The target was a WGR domain-containing protein from Burkholderiaceae.

Target sequence: MIAVPPIDLKQGHVARWESTTRFYELRLFRDFFGSPVALRSWGQKDGTRIRTLQTILEADHECAPLFRLVIKRMRGRPYTLCKIC

Starting nanobody, numbered sequentially along the chain: QVQLVESGGGSVQAGGSLRLSCVASGDTFSIYYMGWFRQAPGKEREGVAALETSDGTTYYADSVKGRFTVSLDNAKNTVYLQMNSLKPEDTALYYCAALTSYYGGAIPRAGFVYWGQGTQVTVSA

Predicted complex (target, then binder):
Amino acid sequence: MIAVPPIDLKQGHVARWESTTRFYELRLFRDFFGSPVALRSWGQKDGTRIRTLQTILEADHECAPLFRLVIKRMRGRPYTLCKIC
Amino acid sequence: QVQLVESGGGSVQAGGSLRLSCVASGDTFSIYYMGWFRQAPGKEREGVAALETSDGTTYYADSVKGRFTVSLDNAKNTVYLQMNSLKPEDTALYYCAALTSYYGGAIPRAGFVYWGQGTQVTVSA
């Protein structure tokens, strides 16, 4: 069981999963204007074919549910969690 | 290492104008964004305007759009904040800040790691 850390948007959070050649990464942070943002990135570890999905959340309390959802989905994938903070 | 020095703050009546300057020195070619933040007493620091150094794209908080303009003079390594139609609500300590890491997409507030000392702007009714 992987627990979501207590959310601190001033510090921000990153979770990164990897396979042999690919990665999937979730970042949570506060943007320049103060909005909570989730940035999901995936692609090849060598930096090619990178895709991103940016979601500007309406409220800070939406961060933990989104983080939990991503953790749950990544358990069903052939990836290894390399970093969560 | 990047050093930032602000100037141009002062007192002005509502409706007036001020221009802030921020001179950057040191490893300035590594800067991706220059930003202006402000902090009023008892409030959290907030982003006001930012400029992407590669192509000059600018970003503004909704509260200042149409009144403030950020610009860059590359020859002088100086970013400016032109503030027009000033309101008492614009009273704050204004900081220049620099972001040297590219994050792809949104501009993370925590990525601004170089800061000036601040310059006070006071707008009286």
């Amino acid at each position: 069981m992987i627990a979501v850390p207590p959310i601190d948007l001033k510090q921000g959070h990153v979770a990164r999963w990897e396979s042999t050649t690919r990665f999937y990464e979730l970042r949570l942070f506060r943007d320049f204007f103060g909005s909570p943002v989730a940035l999901r990135s995936w692609g090849q570890k060598d930096g090619t074919r990178i895709r991103t999905l940016q979601t500007i959340l309406e409220a800070d309390h939406e961060c933990a549910p989104l983080f939990r959802l991503v953790i749950k989905r990544m358990r069903g994938r052939p990836y290894t969690l390399c970093k969560i903070c | 290492q990047v050093q930032l020095v602000e100037s141009g703050g002062g007192s002005v009546q509502a409706g007036g104008s001020l221009r802030l300057s921020c001179v950057a020195s040191g490893d300035t070619f590594s800067i991706y964004y220059m930003g202006w933040f402000r902090q009023a007493p008892g409030k959290e620091r907030e982003g006001v305007a930012a400029l992407e150094t590669s192509d000059g794209t600018t970003y503004y908080a909704d509260s200042v759009k149409g009144r403030f303009t950020v610009s860059l003079d590359n020859a002088k390594n100086t970013v400016y904040l032109q503030m027009n139609s000033l309101k008492p609500e614009d009273t704050a300590l204004y900081y220049c800040a620099a972001l040297t890491s590219y994050y792809g997409g949104a501009i993370p507030r925590a990525g601004f790691v170089y800061w000036g000392q601040g310059t006070q702007v006071t707008v009286s009714a």

All structures and binding effects described here were computed, and confirming them would take experiments.

## Variant 1: position 102

Tyr102→Asp, in the binder's CDR3, made predicted binding much stronger. Neither the aromatic ring nor the small, negatively charged side chain replacing it touched the target steadily, so the contacts did not explain the gain. This variant became the incumbent, the design on which further substitutions were made.

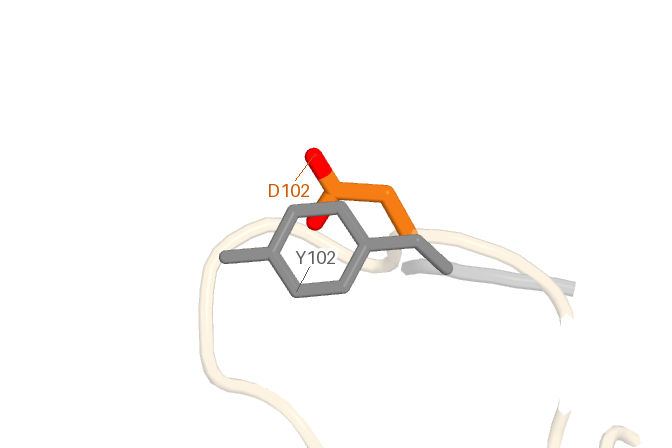
Tyr102→Asp is shown with the old side chain in gray and the new in orange; target residues, blue in the close-ups, are too distant to appear. Dashes in these pictures mark polar contacts in a single prediction; the text goes by what most predictions agree on, which may be fewer bonds.

## Variant 2: positions 107, 109 and 110

Ile107→Tyr + Arg109→His + Ala110→Tyr, all in CDR3, gave a far poorer predicted binder. In the incumbent, Ile107 lay against target Phe32 and shared a backbone hydrogen bond with it. Arg109 hydrogen-bonded to the target backbone from Arg30 to Phe32, while Ala110 grazed target Lys10. The variant could not be placed reliably on the target. Three new rings may have crowded this stretch, and Ile, Arg and Ala were retained.

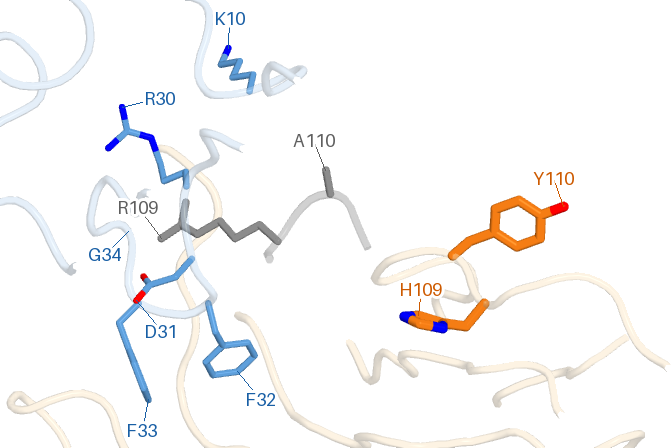
Arg109→His and Ala110→Tyr are overlaid on the earlier design's pose, near target Lys10 and Arg30 through Gly34.

## Variant 3: positions 50 and 109

Ala50→Leu in CDR2 + Arg109→Met in CDR3 was computed to be unfavorable. Leu50 still touched target Phe32, but binder Ile107 no longer rested against that ring, perhaps because the larger leucine disturbed the fit. Met109 kept the backbone bond to target Arg30 but lost the hydrogen bonds to target Asp31 and Phe32. Either change could have been responsible, and neither was kept.

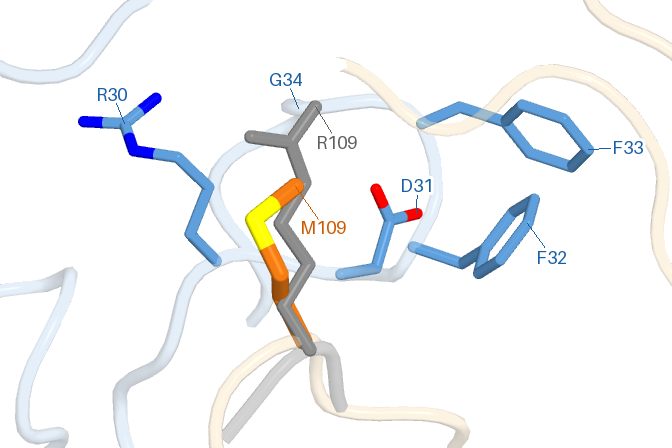
Arg109→Met is shown beside target Arg30 through Gly34.

## Variant 4: positions 104 and 112

Predicted binding was much weaker with Gly104→Pro + Phe112→Asn in CDR3. Gly104 had only brushed target Thr52, whereas Phe112 had pressed against target Phe32. No dependable bound structure emerged. Proline restricts the backbone and asparagine offers little hydrophobic surface, so either might have undermined the interface. The incumbent stayed.

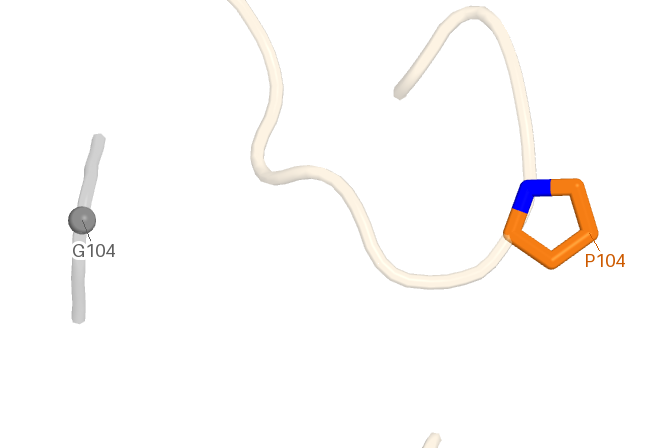
Gly104→Pro is superimposed on the earlier design's pose, with no target residue near enough to draw.

## Variant 5: positions 32, 52 and 109

Tyr32→Lys in CDR1 + Glu52→Arg in CDR2 + Arg109→Gln in CDR3 produced a better predicted binder. Binder positions 32 and 52 had no stable target contact before or after. Gln109 reproduced the arginine's hydrogen bonds to the backbone of target Arg30, Asp31 and Phe32, and still lay against the latter two. Those contacts evidently did not require a positive charge. They left the gain unexplained, however, and all three substitutions entered the new incumbent without individual credit.

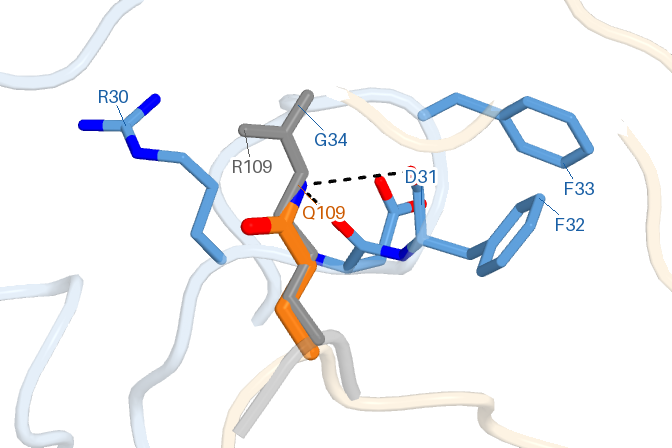
Arg109→Gln is shown next to target Arg30 through Gly34.

## Variant 6: positions 108 and 109

Pro108→Tyr + Gln109→Ile was computed to be strongly unfavorable. Pro108 had rested on target Phe29, directly beside the hydrogen-bonding Gln109, and the variant's binding position was uncertain. Tyrosine removes proline's backbone constraint, while isoleucine has no side-chain hydrogen-bond donor. Both were plausible costs, and the pair was discarded.

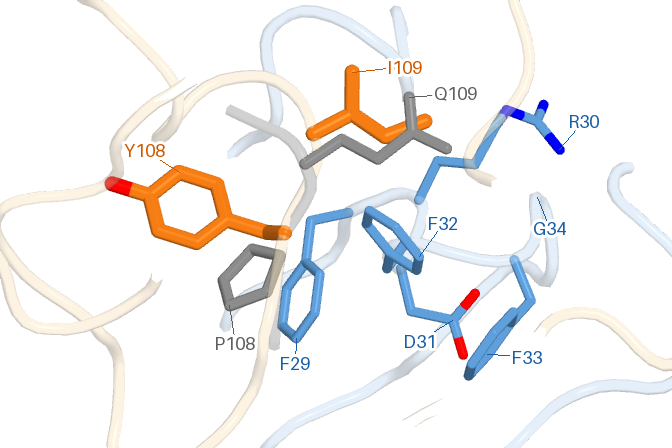
Pro108→Tyr and Gln109→Ile are shown with target Phe29 through Gly34.

## Variant 7: position 58

Thr58→Ala, in CDR2, left predicted binding essentially unchanged. Neither residue made lasting contact with the target, which suggested that threonine's hydroxyl and methyl groups mattered little here. The incumbent kept Thr58.

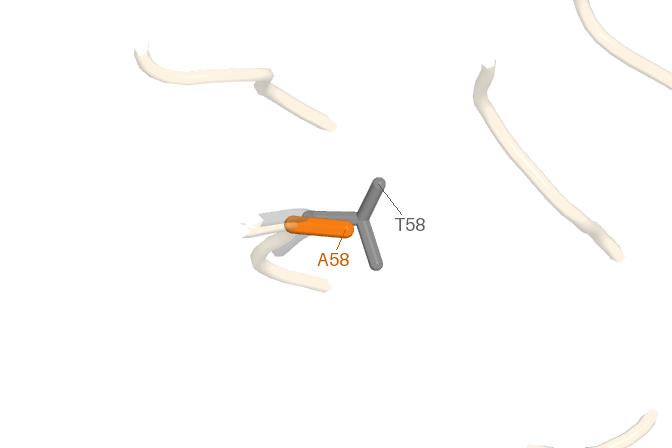
Thr58→Ala is shown with no target residue within drawing range.

## Variant 8: position 103

With Tyr103→Gly in CDR3, the design was a much poorer predicted binder. The tyrosine had lain against Arg27 on a target strand, whereas glycine merely skimmed target Leu39. An aromatic face suits arginine's flat, charged tip and its hydrocarbon stem. Losing that contact, possibly along with some loop rigidity, probably accounted for the drop. Tyr103 was retained.

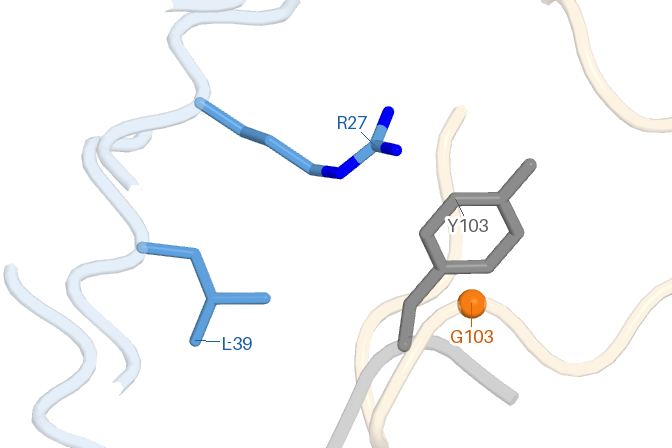
Tyr103→Gly is shown near target Arg27 and Leu39.

## Variant 9: position 108

Pro108→Asn made predicted binding far weaker. Asparagine still lay against target Phe29, so no lost contact at this position explained the result. Proline may have offered a better nonpolar partner for the ring, or held CDR3 in a shape suited to its neighbors' backbone bonds. It remained in the incumbent.

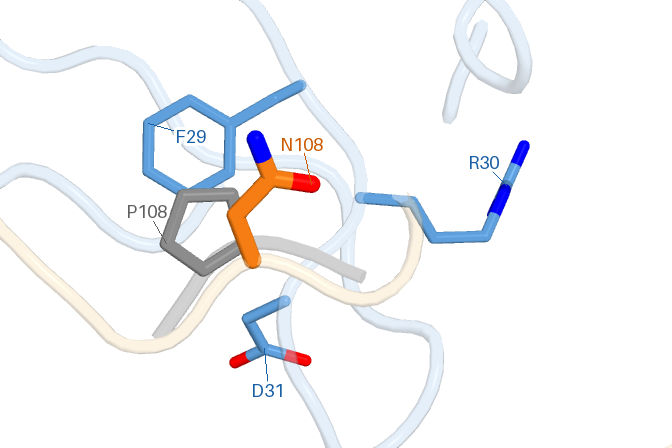
Pro108→Asn is shown beside target Phe29, Arg30 and Asp31.

## Variant 10: positions 50, 109 and 110

Ala50→Phe + Gln109→His + Ala110→Glu was computed to be highly unfavorable. Ala50 had sat against target Phe32, Gln109 had bonded to the adjoining target backbone, and Ala110 had lightly touched target Lys10 and Gln11. Although glutamate could in principle pair with that lysine, no trustworthy binding arrangement was found. Crowding around target Phe32 was one possible cause, and none of the changes was adopted.

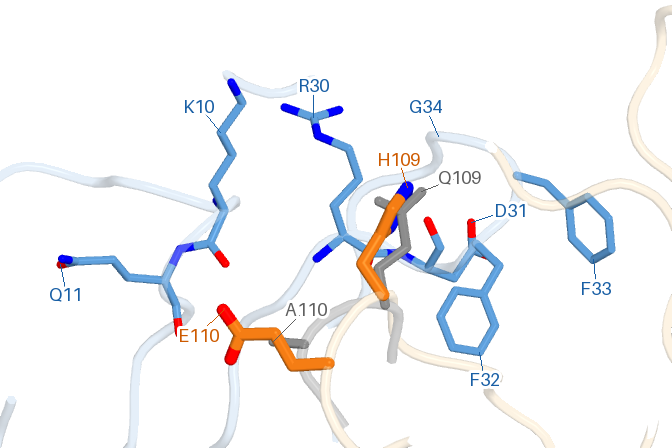
Gln109→His and Ala110→Glu are shown with target Lys10, Gln11 and Arg30 through Gly34.

## Variant 11: positions 103, 105 and 112

Tyr103→Gln + Gly105→Ser + Phe112→Trp, all in CDR3, yielded a far poorer predicted binder. Ser105 formed a hydrogen bond to target Gln54, which glycine had only grazed, and Trp112 still met target Phe32. However, Gln103 lost the contact with target Arg27. Binder Tyr59 also left target Phe33, and Gln109 let go of target Asp31. The new hydrogen bond apparently could not offset these losses, and the incumbent stood.

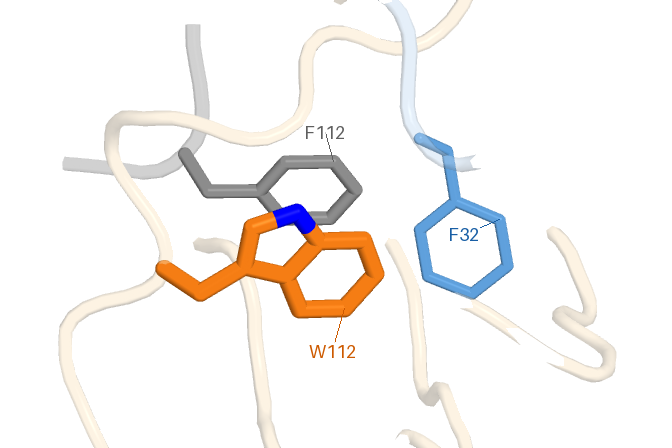
Phe112→Trp is shown beside target Phe32.

## Variant 12: positions 107 and 112

Predicted binding was much weaker after Ile107→Val + Phe112→Met. Both original side chains had nestled against target Phe32, and the variant settled into no convincing position. Valine is shorter than isoleucine, and methionine is flexible and lacks a ring. The result suggested that shape mattered here as well as hydrophobicity, though the two effects could not be separated. Both originals stayed.

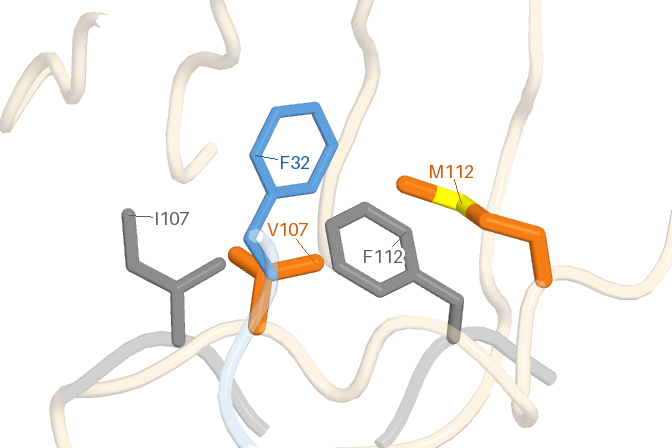
Ile107→Val and Phe112→Met are shown with target Phe32.

## Variant 13: positions 59, 103 and 109

Tyr59→Phe in CDR2 + Tyr103→Phe + Gln109→Lys was computed to be unfavorable. Phe59 preserved the contact with target Phe33, but Phe103 only brushed target Arg27 and Leu39. Lys109 kept just the backbone bond to target Arg30, giving up target Asp31 and Phe32. Lysine may have lacked the hydrogen-bonding geometry of glutamine or arginine, and the hydroxyl at binder position 103 may also have mattered. The set was not carried forward.

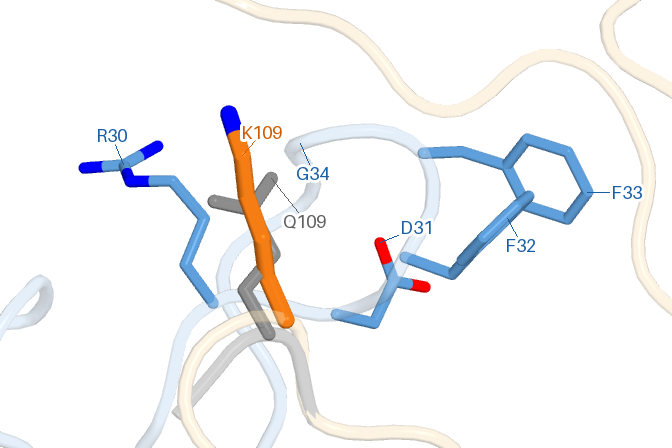
Gln109→Lys is shown alongside target Arg30 through Gly34.

## Variant 14: position 104

Gly104→Val gave a poorer predicted binder. Valine traded a glancing contact with target Thr52 for one with target Gln54. Binder Ala106 gained contact with target Val37 and a backbone hydrogen bond to target Gln54, but Tyr59, Tyr103 and Ile107 lost their packing against target Phe33, Arg27 and Phe32, respectively. Valine, which branches close to the backbone, may have shifted the loop while adding little contact of its own. Gly104 was retained.

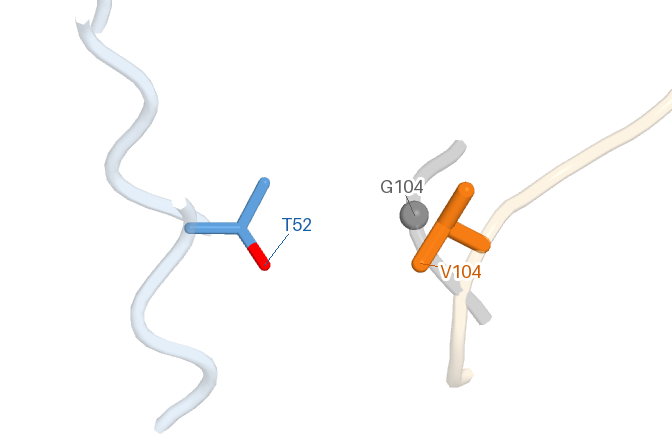
Gly104→Val is shown near target Thr52.

## Variant 15: positions 58 and 104

Thr58→Ala + Gly104→Tyr gave a better predicted binder. Position 58 remained out of steady contact, while Tyr104 spread across target Ser41, Ile50 and Thr52, a patch glycine had scarcely reached. A long aromatic side chain with a polar tip suits such a mixed polar and nonpolar surface. Because Thr58→Ala alone had been neutral, the tyrosine was the likely source of the gain. Both substitutions joined the incumbent.

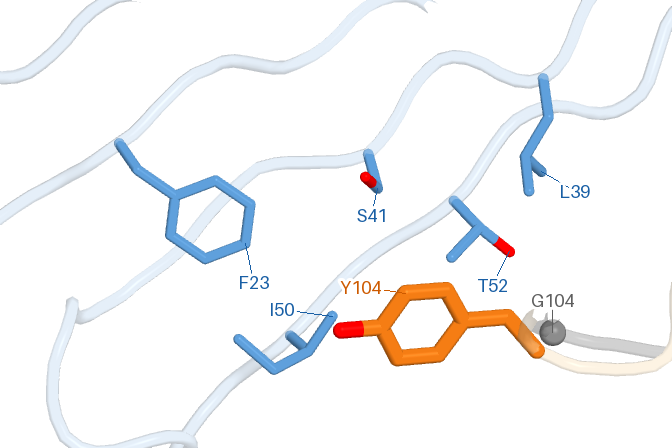
Gly104→Tyr is shown with target Phe23, Leu39, Ser41, Ile50 and Thr52.

## Variant 16: position 103

Tyr103→Ile was computed to be strongly unfavorable. Isoleucine lost the hold on target Arg27, and neighboring Tyr104 came away from target Ser41, Ile50 and Thr52. Backbone hydrogen bonds appeared from binder Gly47 to target Phe32 and from binder Ala106 to target Gln54, but apparently did not compensate. Tyr103 thus seemed to help position its neighbor as well as making its own contact, and it was kept.

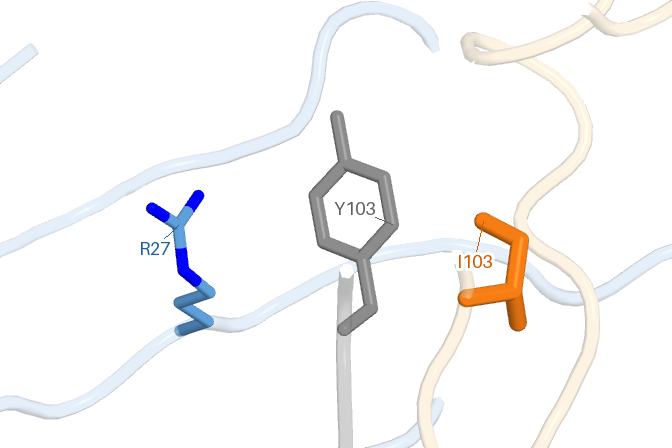
Tyr103→Ile is shown beside target Arg27.

## Variant 17: position 50

Ala50→Ser made predicted binding far weaker. Serine still touched target Phe32, but Tyr103 lost target Arg27, and Tyr104 lost target Ser41 and Ile50. Binder Gly47 gained a backbone bond to target Phe32, and Ala106 gained contacts with target Val37 and Gln54. A hydroxyl in this hydrophobic cluster may have altered how the whole binder sat. Together with the leucine and phenylalanine variants, this pointed to a small, nonpolar residue here, and Ala50 stayed.

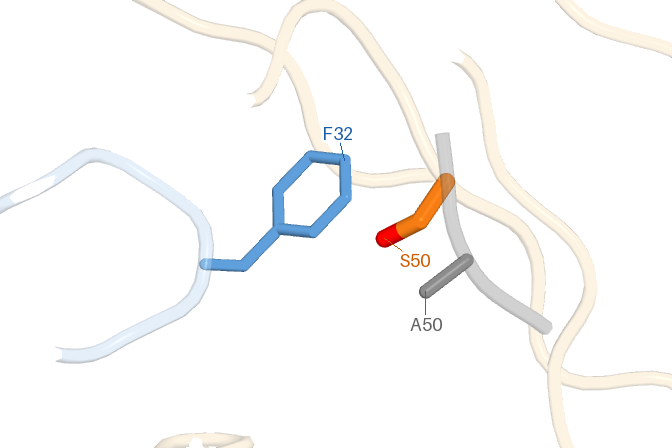
Ala50→Ser is shown next to target Phe32.

## What the predictions favor

The best design was variant 15, a far better predicted binder than the start. It carried Tyr32→Lys + Glu52→Arg + Thr58→Ala + Tyr102→Asp + Gly104→Tyr + Arg109→Gln.

Final sequence: QVQLVESGGGSVQAGGSLRLSCVASGDTFSIKYMGWFRQAPGKEREGVAALRTSDGTAYYADSVKGRFTVSLDNAKNTVYLQMNSLKPEDTALYYCAALTSDYYGAIPQAGFVYWGQGTQVTVSA

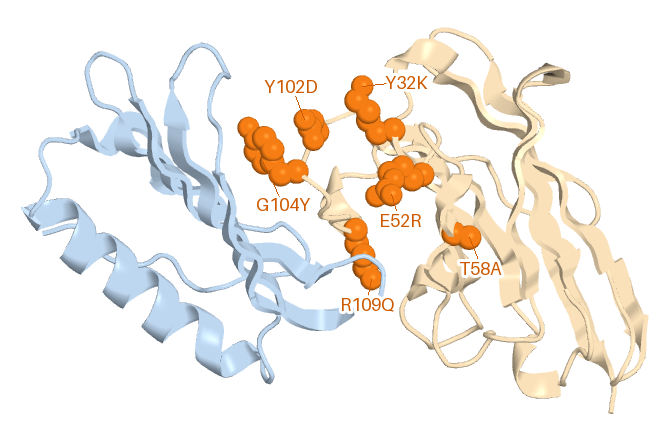
The final complex is shown with the target in pale blue, the binder in pale orange and the side chains that differ from the start as orange spheres.

The confidently modelled interface centered on target loop residue Phe32, surrounded by binder Phe37, Ala50, Ile107, Gln109 and Phe112. Binder Tyr59 and Ala61 covered target Phe33, while Ala106 and Pro108 met target Phe29. Framework Glu44 formed a salt bridge with target Lys10, though its contribution was never tested.

The predictions favored closely fitted nonpolar side chains around these target rings: alanine at binder position 50, isoleucine at 107, proline at 108 and phenylalanine at 112. At 109 they favored a side chain able to bond to the target backbone at Asp31 and Phe32, as glutamine and arginine did. The preferences at 107, 109 and 112 were less certain, since those positions changed only in combinations. Tyrosine was favored at 103, against target Arg27, and at 104, across target Ser41, Ile50 and Thr52. Aspartate was favored over tyrosine at 102, without an evident contact to explain it.

The predictions argued against bulk or polarity at binder position 50, replacing Tyr103 or Pro108, placing valine at 104, and gaining hydrogen bonds at the expense of established aromatic packing.